Designing a minibinder against a bacterial acyl-CoA thioesterase

The target is a bacterial acyl-CoA thioesterase, a type of enzyme that splits acyl-CoA into a free acid and coenzyme A. The site combines an exposed beta-strand edge with a neighboring helix.

The target sequence, which may be one domain of the protein: METQPVRVDDIDDLGHVNTVVYLRWVQDVAAAHWESATSPAERADIGWVVLRQEIDYKHPARPGDDVIGRTWVGRPSAATFERHTEILRARDQRVLARARSLWCPVHPGTGRLRRIDSTLHDRFYAH

The starting binder, 65 residues long: MSEIIYEDGRLKIERKDDGSIEVGYYKKDKNGKLIPITILVLRNVKIDDKDLIKIIKKSIKILLN

All structures and binding outcomes here are computed, with none measured in an experiment.

At the start, binder residues 38 to 43 form a strand that pairs with target residues V50 to Y57, while the binder's helix rests against target V20, L23 and R24. Each design modifies the running best, initially the starting binder, and is compared with it. Substitutions are always in the binder, and the residues they contact are the target's.

The first design changes T to W at position 38 and I to M at position 39. T38 hydrogen bonds to the backbone of target V50, and I39 makes backbone hydrogen bonds with L51 and Q53. The prediction is about level, so neither substitution is kept. W38 trades the hydrogen bond for packing against V50, while M39 retains the pairing and touches R52. Backbone pairing can often survive a change of side chain.

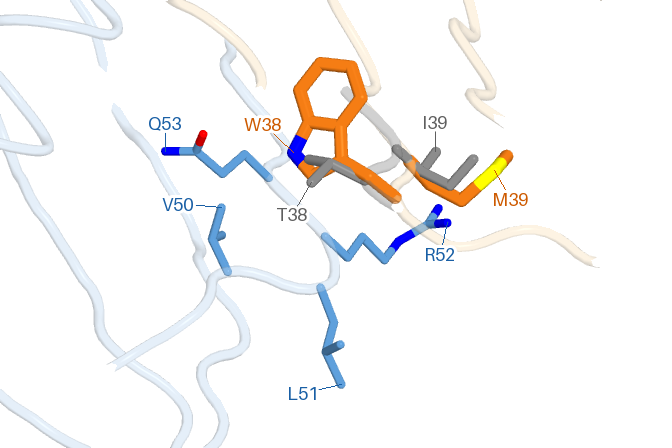
T to W at position 38 and I to M at position 39 beside target V50 to Q53, with old side chains gray, new ones orange and target residues blue. These views use one predicted model apiece and draw its polar contacts as dashes; some don't hold up in repeat predictions, and the text doesn't count them.

Next come L to W at position 42 and R to H at position 43. L42 lies against target Y57, while R43 pairs with I55 and Y57, touches D56 and forms a salt bridge with E54. This design is strongly disfavored by the calculation, which finds no reliable bound arrangement. Tryptophan may crowd the strand, or the shorter, mostly neutral histidine may serve the acidic patch poorly.

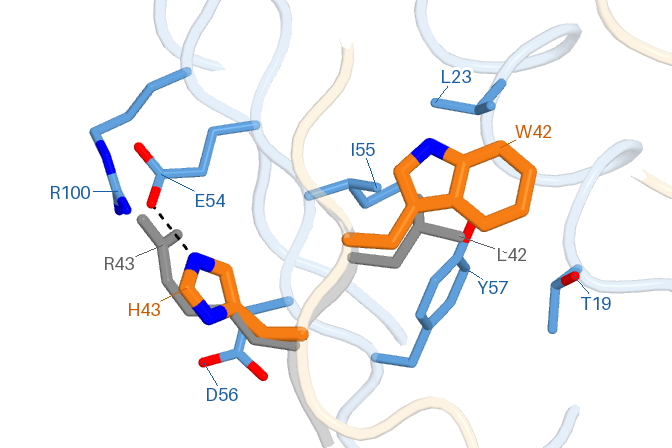
L to W at position 42 and R to H at position 43, with target E54 to Y57.

Another design combines V to L at position 41 with L to V at position 63. V41 pairs with target Q53 and I55 and touches E54, and L63 reaches from the helix to V20, L23 and R24. The pair comes out behind in the prediction. The binder's placement is uncertain, so no contacts are available to explain the loss.

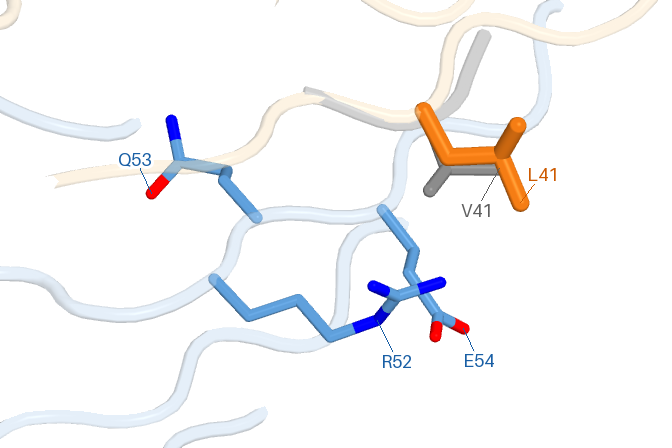
V to L at position 41, near target R52, Q53 and E54.

Within the helix, the next substitutions are K to D at position 54, which has no stable partner, and L to F at position 63, which meets target V20, L23 and R24. Predicted binding is essentially unchanged. F63 still covers V20 and L23, suggesting that this hydrophobic patch accepts a ring without rewarding it.

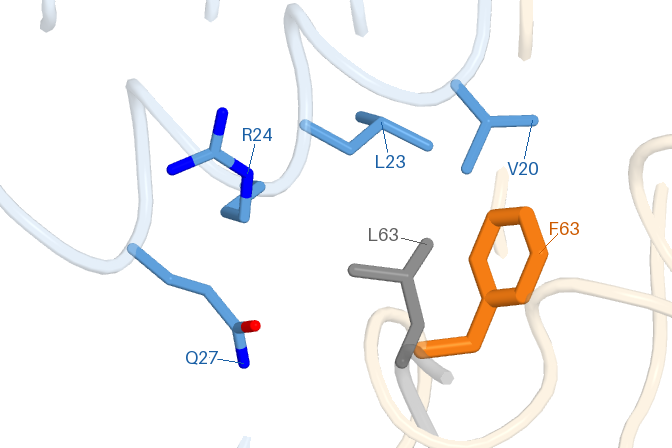
L to F at position 63, near target V20, L23, R24 and Q27.

A broader design makes I to L at position 39, L to M at position 40, N to L at position 44 and L to F at position 63. I39 pairs with the target strand, L40 touches Q53, N44 grazes D56 and Y57, and L63 meets the target helix. The result is far less likely to bind, by the model, and has no dependable pose. Since F63 is tolerated in the previous design, the other three substitutions are the likelier suspects.

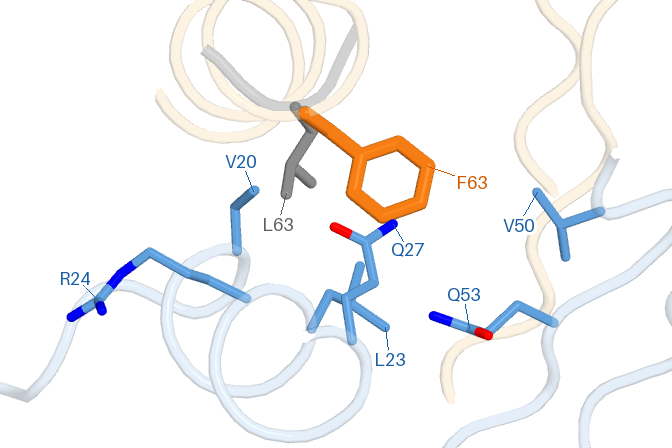
L to F at position 63, overlaid on the earlier pose near target V20, L23 and R24.

The next design has E to D at position 22 and L to R at position 40. E22 only brushes target R52, while L40 rests on Q53. It is predicted to bind more weakly, and the model cannot place it with confidence. One possibility is that position 40 is too enclosed for a charged side chain.

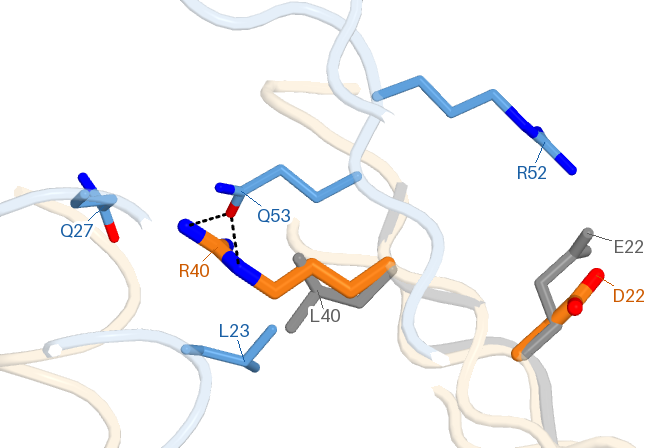
E to D at position 22 and L to R at position 40, with target L23, Q27, R52 and Q53.

Now take I to K at position 47, in a loop, and K to E at position 58, in the helix. Neither original residue holds a consistent target contact. This design comes out far ahead in the prediction and becomes the running best. K47 forms a salt bridge with target D12, and E58 sits against V20. Binder I62 also gains L23 and R24, and L63 gains V50. Better charge matching may help seat the helix, though the two substitutions cannot be credited separately.

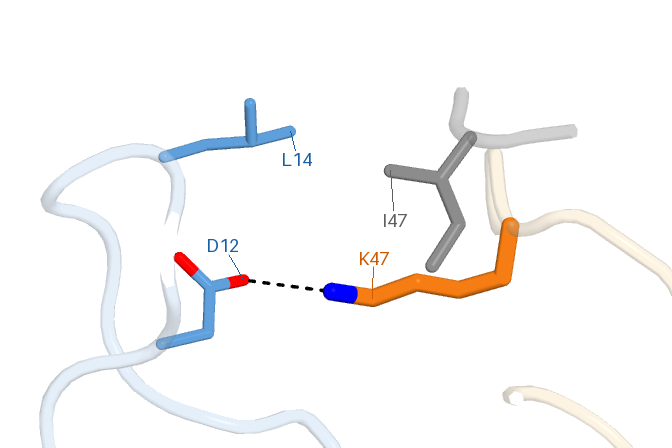
I to K at position 47, near target D12 and L14.

On that background come I to Q at position 39 and S to W at position 59. I39 pairs with target L51 and Q53 and leans on R52, while S59 scarcely reaches V20 and L23. The calculation disfavors the combination. Q39 adds a hydrogen bond to R52 and W59 touches L23, but binder I62 loses L23 and R24, L63 loses L23, and R43 approaches the similarly charged R52. The bulky tryptophan plausibly props the helix away.

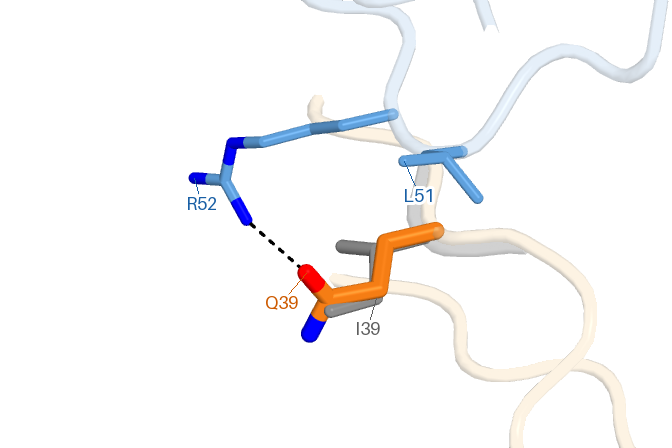
I to Q at position 39, near target L51 and R52.

The following design uses V to I at position 41 and S to M at position 59. V41 pairs with the target strand and touches E54, and S59 again only skims V20 and L23. It is predicted to bind more tightly, and both substitutions carry forward. I41 adds contact with R52, while M59 spreads across T19, V20 and L23. Flexible methionine probably fills space that serine leaves empty, although I41 may contribute too.

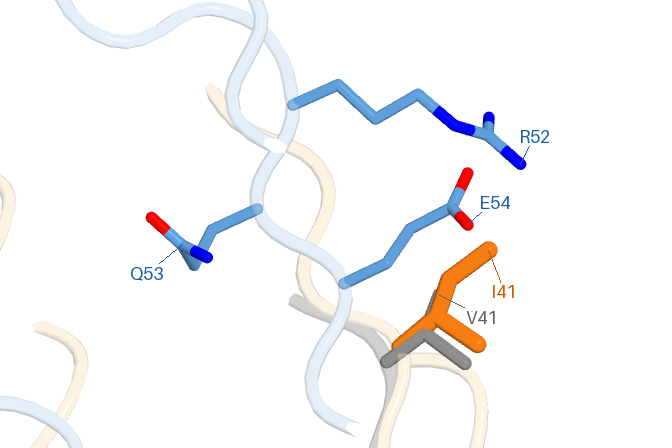
V to I at position 41, near target R52, Q53 and E54.

Next are E to Y at position 58, which touches target V20, and M to V at position 59, which covers T19, V20 and L23. The design falls far behind in the prediction. Y58 keeps V20, but V59 misses T19, binder I62 loses L23 and R24, and I39 loses R52. Shorter reach at 59, or removal of a negative charge near target R24, could unsettle the helix.

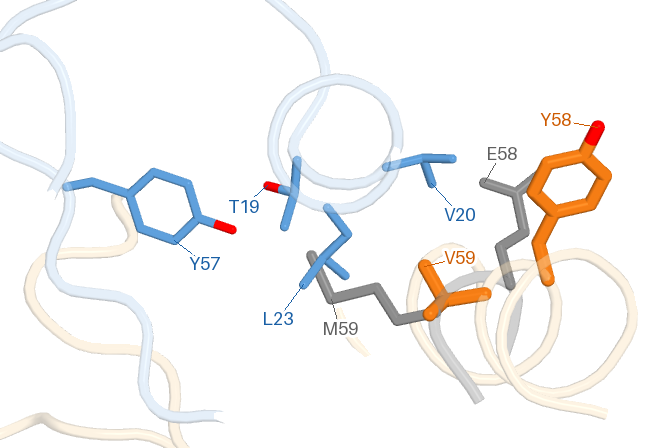
E to Y at position 58 and M to V at position 59, with target T19, V20 and L23.

Another pairing is T to N at position 38 and I to F at position 62. T38 bonds to the backbone of target V50, and I62 lies on L23 and R24. Predicted binding is much weaker. N38 makes only glancing contact, and although F62 adds Q27, binder E58 loses V20 and L63 loses V50 and Q53. The ring may win its contact by displacing its neighbors.

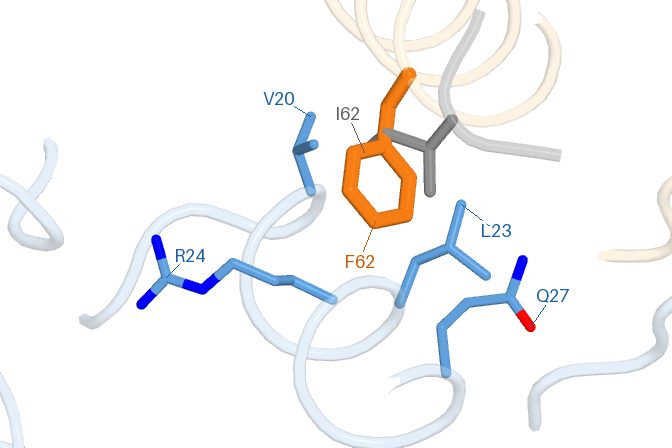
I to F at position 62, near target V20, L23, R24 and Q27.

Along the strand, one design makes I to V at position 37, T to L at position 38, I to T at position 39 and I to R at position 41. Beforehand, I37 grazes target V50 and L51, T38 bonds to V50, and I39 and I41 both pair with the strand and touch R52. The calculation favors this set, making it the running best. V37 remains peripheral, L38 nestles against V50 and L51, and T39 hydrogen bonds to R52. Binder E22 gains a salt bridge to R52, while R43 loses its bridge to E54. The gains may offset placing R41 near the positive R52, but no single substitution is isolated.

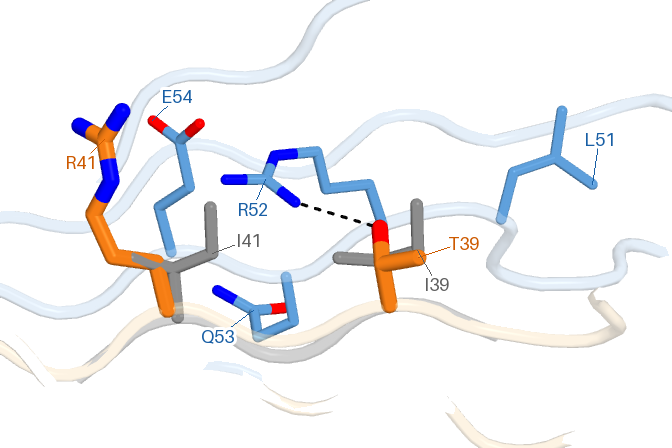
I to T at position 39 and I to R at position 41, with target L51 to E54.

Then come R to Y at position 41, R to Q at position 43, M to W at position 59 and L to Y at position 63. R41 touches target E54, R43 now bridges to D56, M59 covers T19, V20 and L23, and L63 meets L23, V50 and Q53. By the model, this design is much less likely to bind. No trustworthy pose emerges, so crowding by three aromatic side chains and loss of the salt bridge are only guesses at the cause.

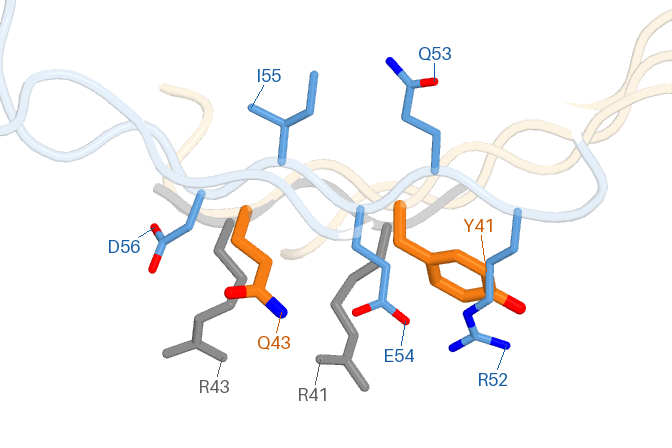
R to Y at position 41 and R to Q at position 43, with target R52 to D56.

A partial reversal changes T to I at position 39 and R to I at position 41. T39 hydrogen bonds to target R52, and R41 sits near R52 and against E54. The calculation shows no real preference, and the running best stands. Both isoleucines preserve backbone pairing. Binder E22 loses its bridge to R52, while R43 regains one to E54 and L42 touches target I55. The tie hints that L38, still present, matters to the earlier gain.

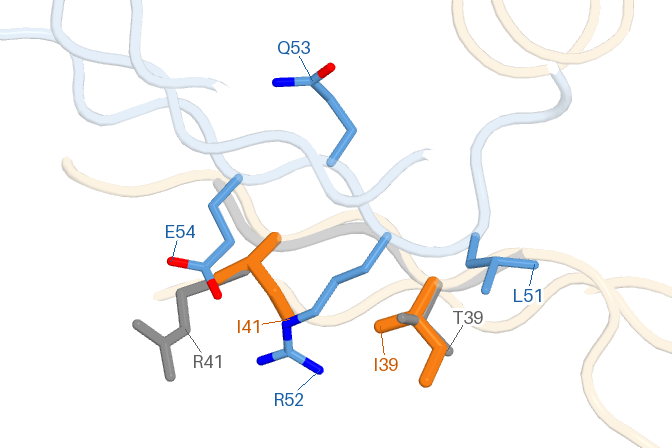
T to I at position 39 and R to I at position 41, with target L51 to E54.

The next design makes V to I at position 45 and I to V at position 55. Binder V45 touches target T19 and Y57, and binder I55 touches T19 and V20. It comes out about even in the prediction and is not adopted. I45 keeps both partners, V55 keeps only V20, and binder L40 loses Q53. These positions appear to tolerate small changes in hydrophobic size.

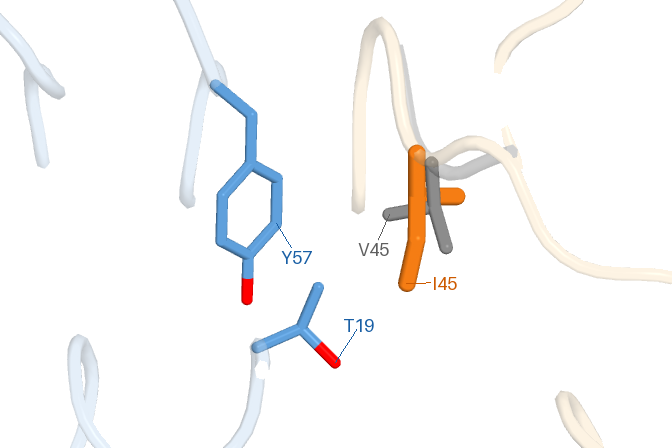
V to I at position 45, near target T19 and Y57.

Another set is R to I at position 41, D to S at position 48, I to V at position 56 and I to L at position 60. Only R41 consistently engages the target, pairing with Q53 and I55 and touching E54. Predicted binding stays about the same, so nothing carries forward. I41 holds those contacts. Binder E22 and E58 lose salt bridges to R52 and R24, and T39 loses its side-chain hydrogen bond, perhaps balanced by R43 bridging to E54 and by added packing.

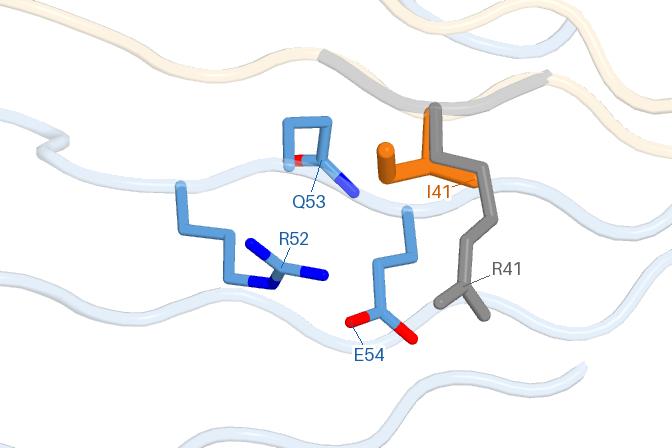
R to I at position 41, near target R52, Q53 and E54.

Consider L to K at position 40 with R to H at position 43. L40 rests on target Q53, while R43 pairs with I55 and Y57 and bridges to D56. The calculation strongly disfavors this design and leaves its placement unresolved. Every design altering either position has fared worse so far, suggesting that both substitutions could contribute.

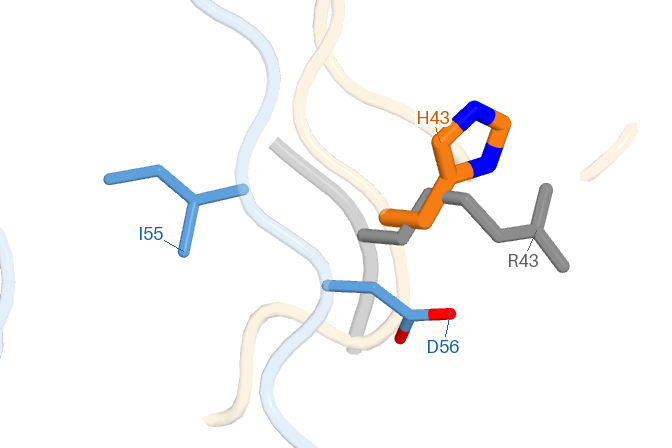
R to H at position 43, overlaid on the earlier pose near target I55 and D56.

A further design combines E to D at position 22 with R to I at position 43. The original residues form salt bridges with target R52 and D56, respectively. It is predicted to bind far more weakly. D22 no longer holds R52, I43 keeps the backbone pairing without the salt bridge, and binder V45 loses T19. Because other designs shed the E22 bridge at no net cost, losing arginine is the likelier explanation.

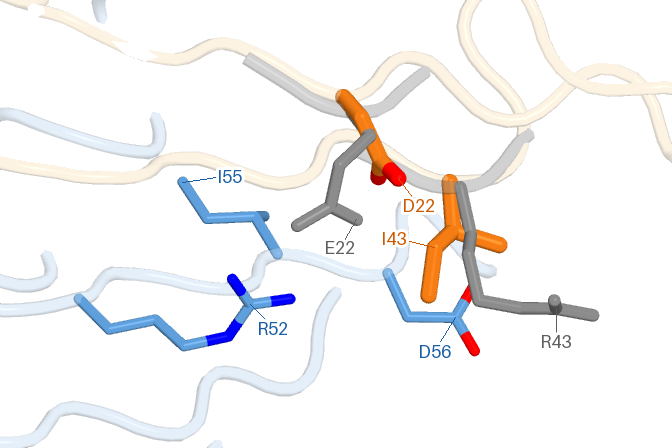
E to D at position 22 and R to I at position 43, with target R52, I55 and D56.

The best design overall is the one that introduces V37, L38, T39 and R41 on top of K47, E58 and M59. It comes out far ahead of the start in the prediction, with a confidently modelled interface.

Its sequence: MSEIIYEDGRLKIERKDDGSIEVGYYKKDKNGKLIPVLTLRLRNVKKDDKDLIKIIKEMIKILLN

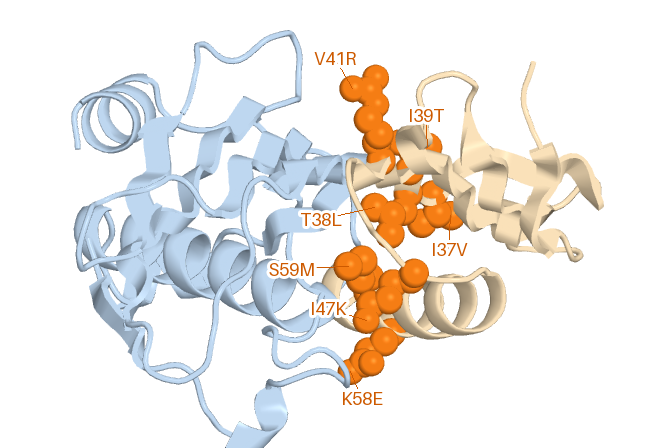
The whole final complex, with the target pale blue, the binder pale orange and side chains that differ from the start as orange spheres.

Against this target, the predictions favor a binder strand whose backbone at positions 39, 41 and 43 pairs with target L51 through Y57. Side chains at 39 and 41 have some freedom, with threonine or isoleucine at 39 and arginine or isoleucine at 41 faring similarly. The favored strand has leucine at 38 against target V50 and L51, leucine at 40, and arginine at 43 beside the acidic E54 and D56.

Beyond the strand, the predictions favor lysine at 47 near target D12, glutamate at 58 near R24, and medium-sized hydrophobic residues at 59, 62 and 63 around target L23. They disfavor designs that remove R43, put a positive charge at 40, or place a large aromatic at 42, 59 or 62. Since substitutions always come in groups here, these preferences are inferences, but an added contact repeatedly fails to help when the rest of the binder's helix loses its packing.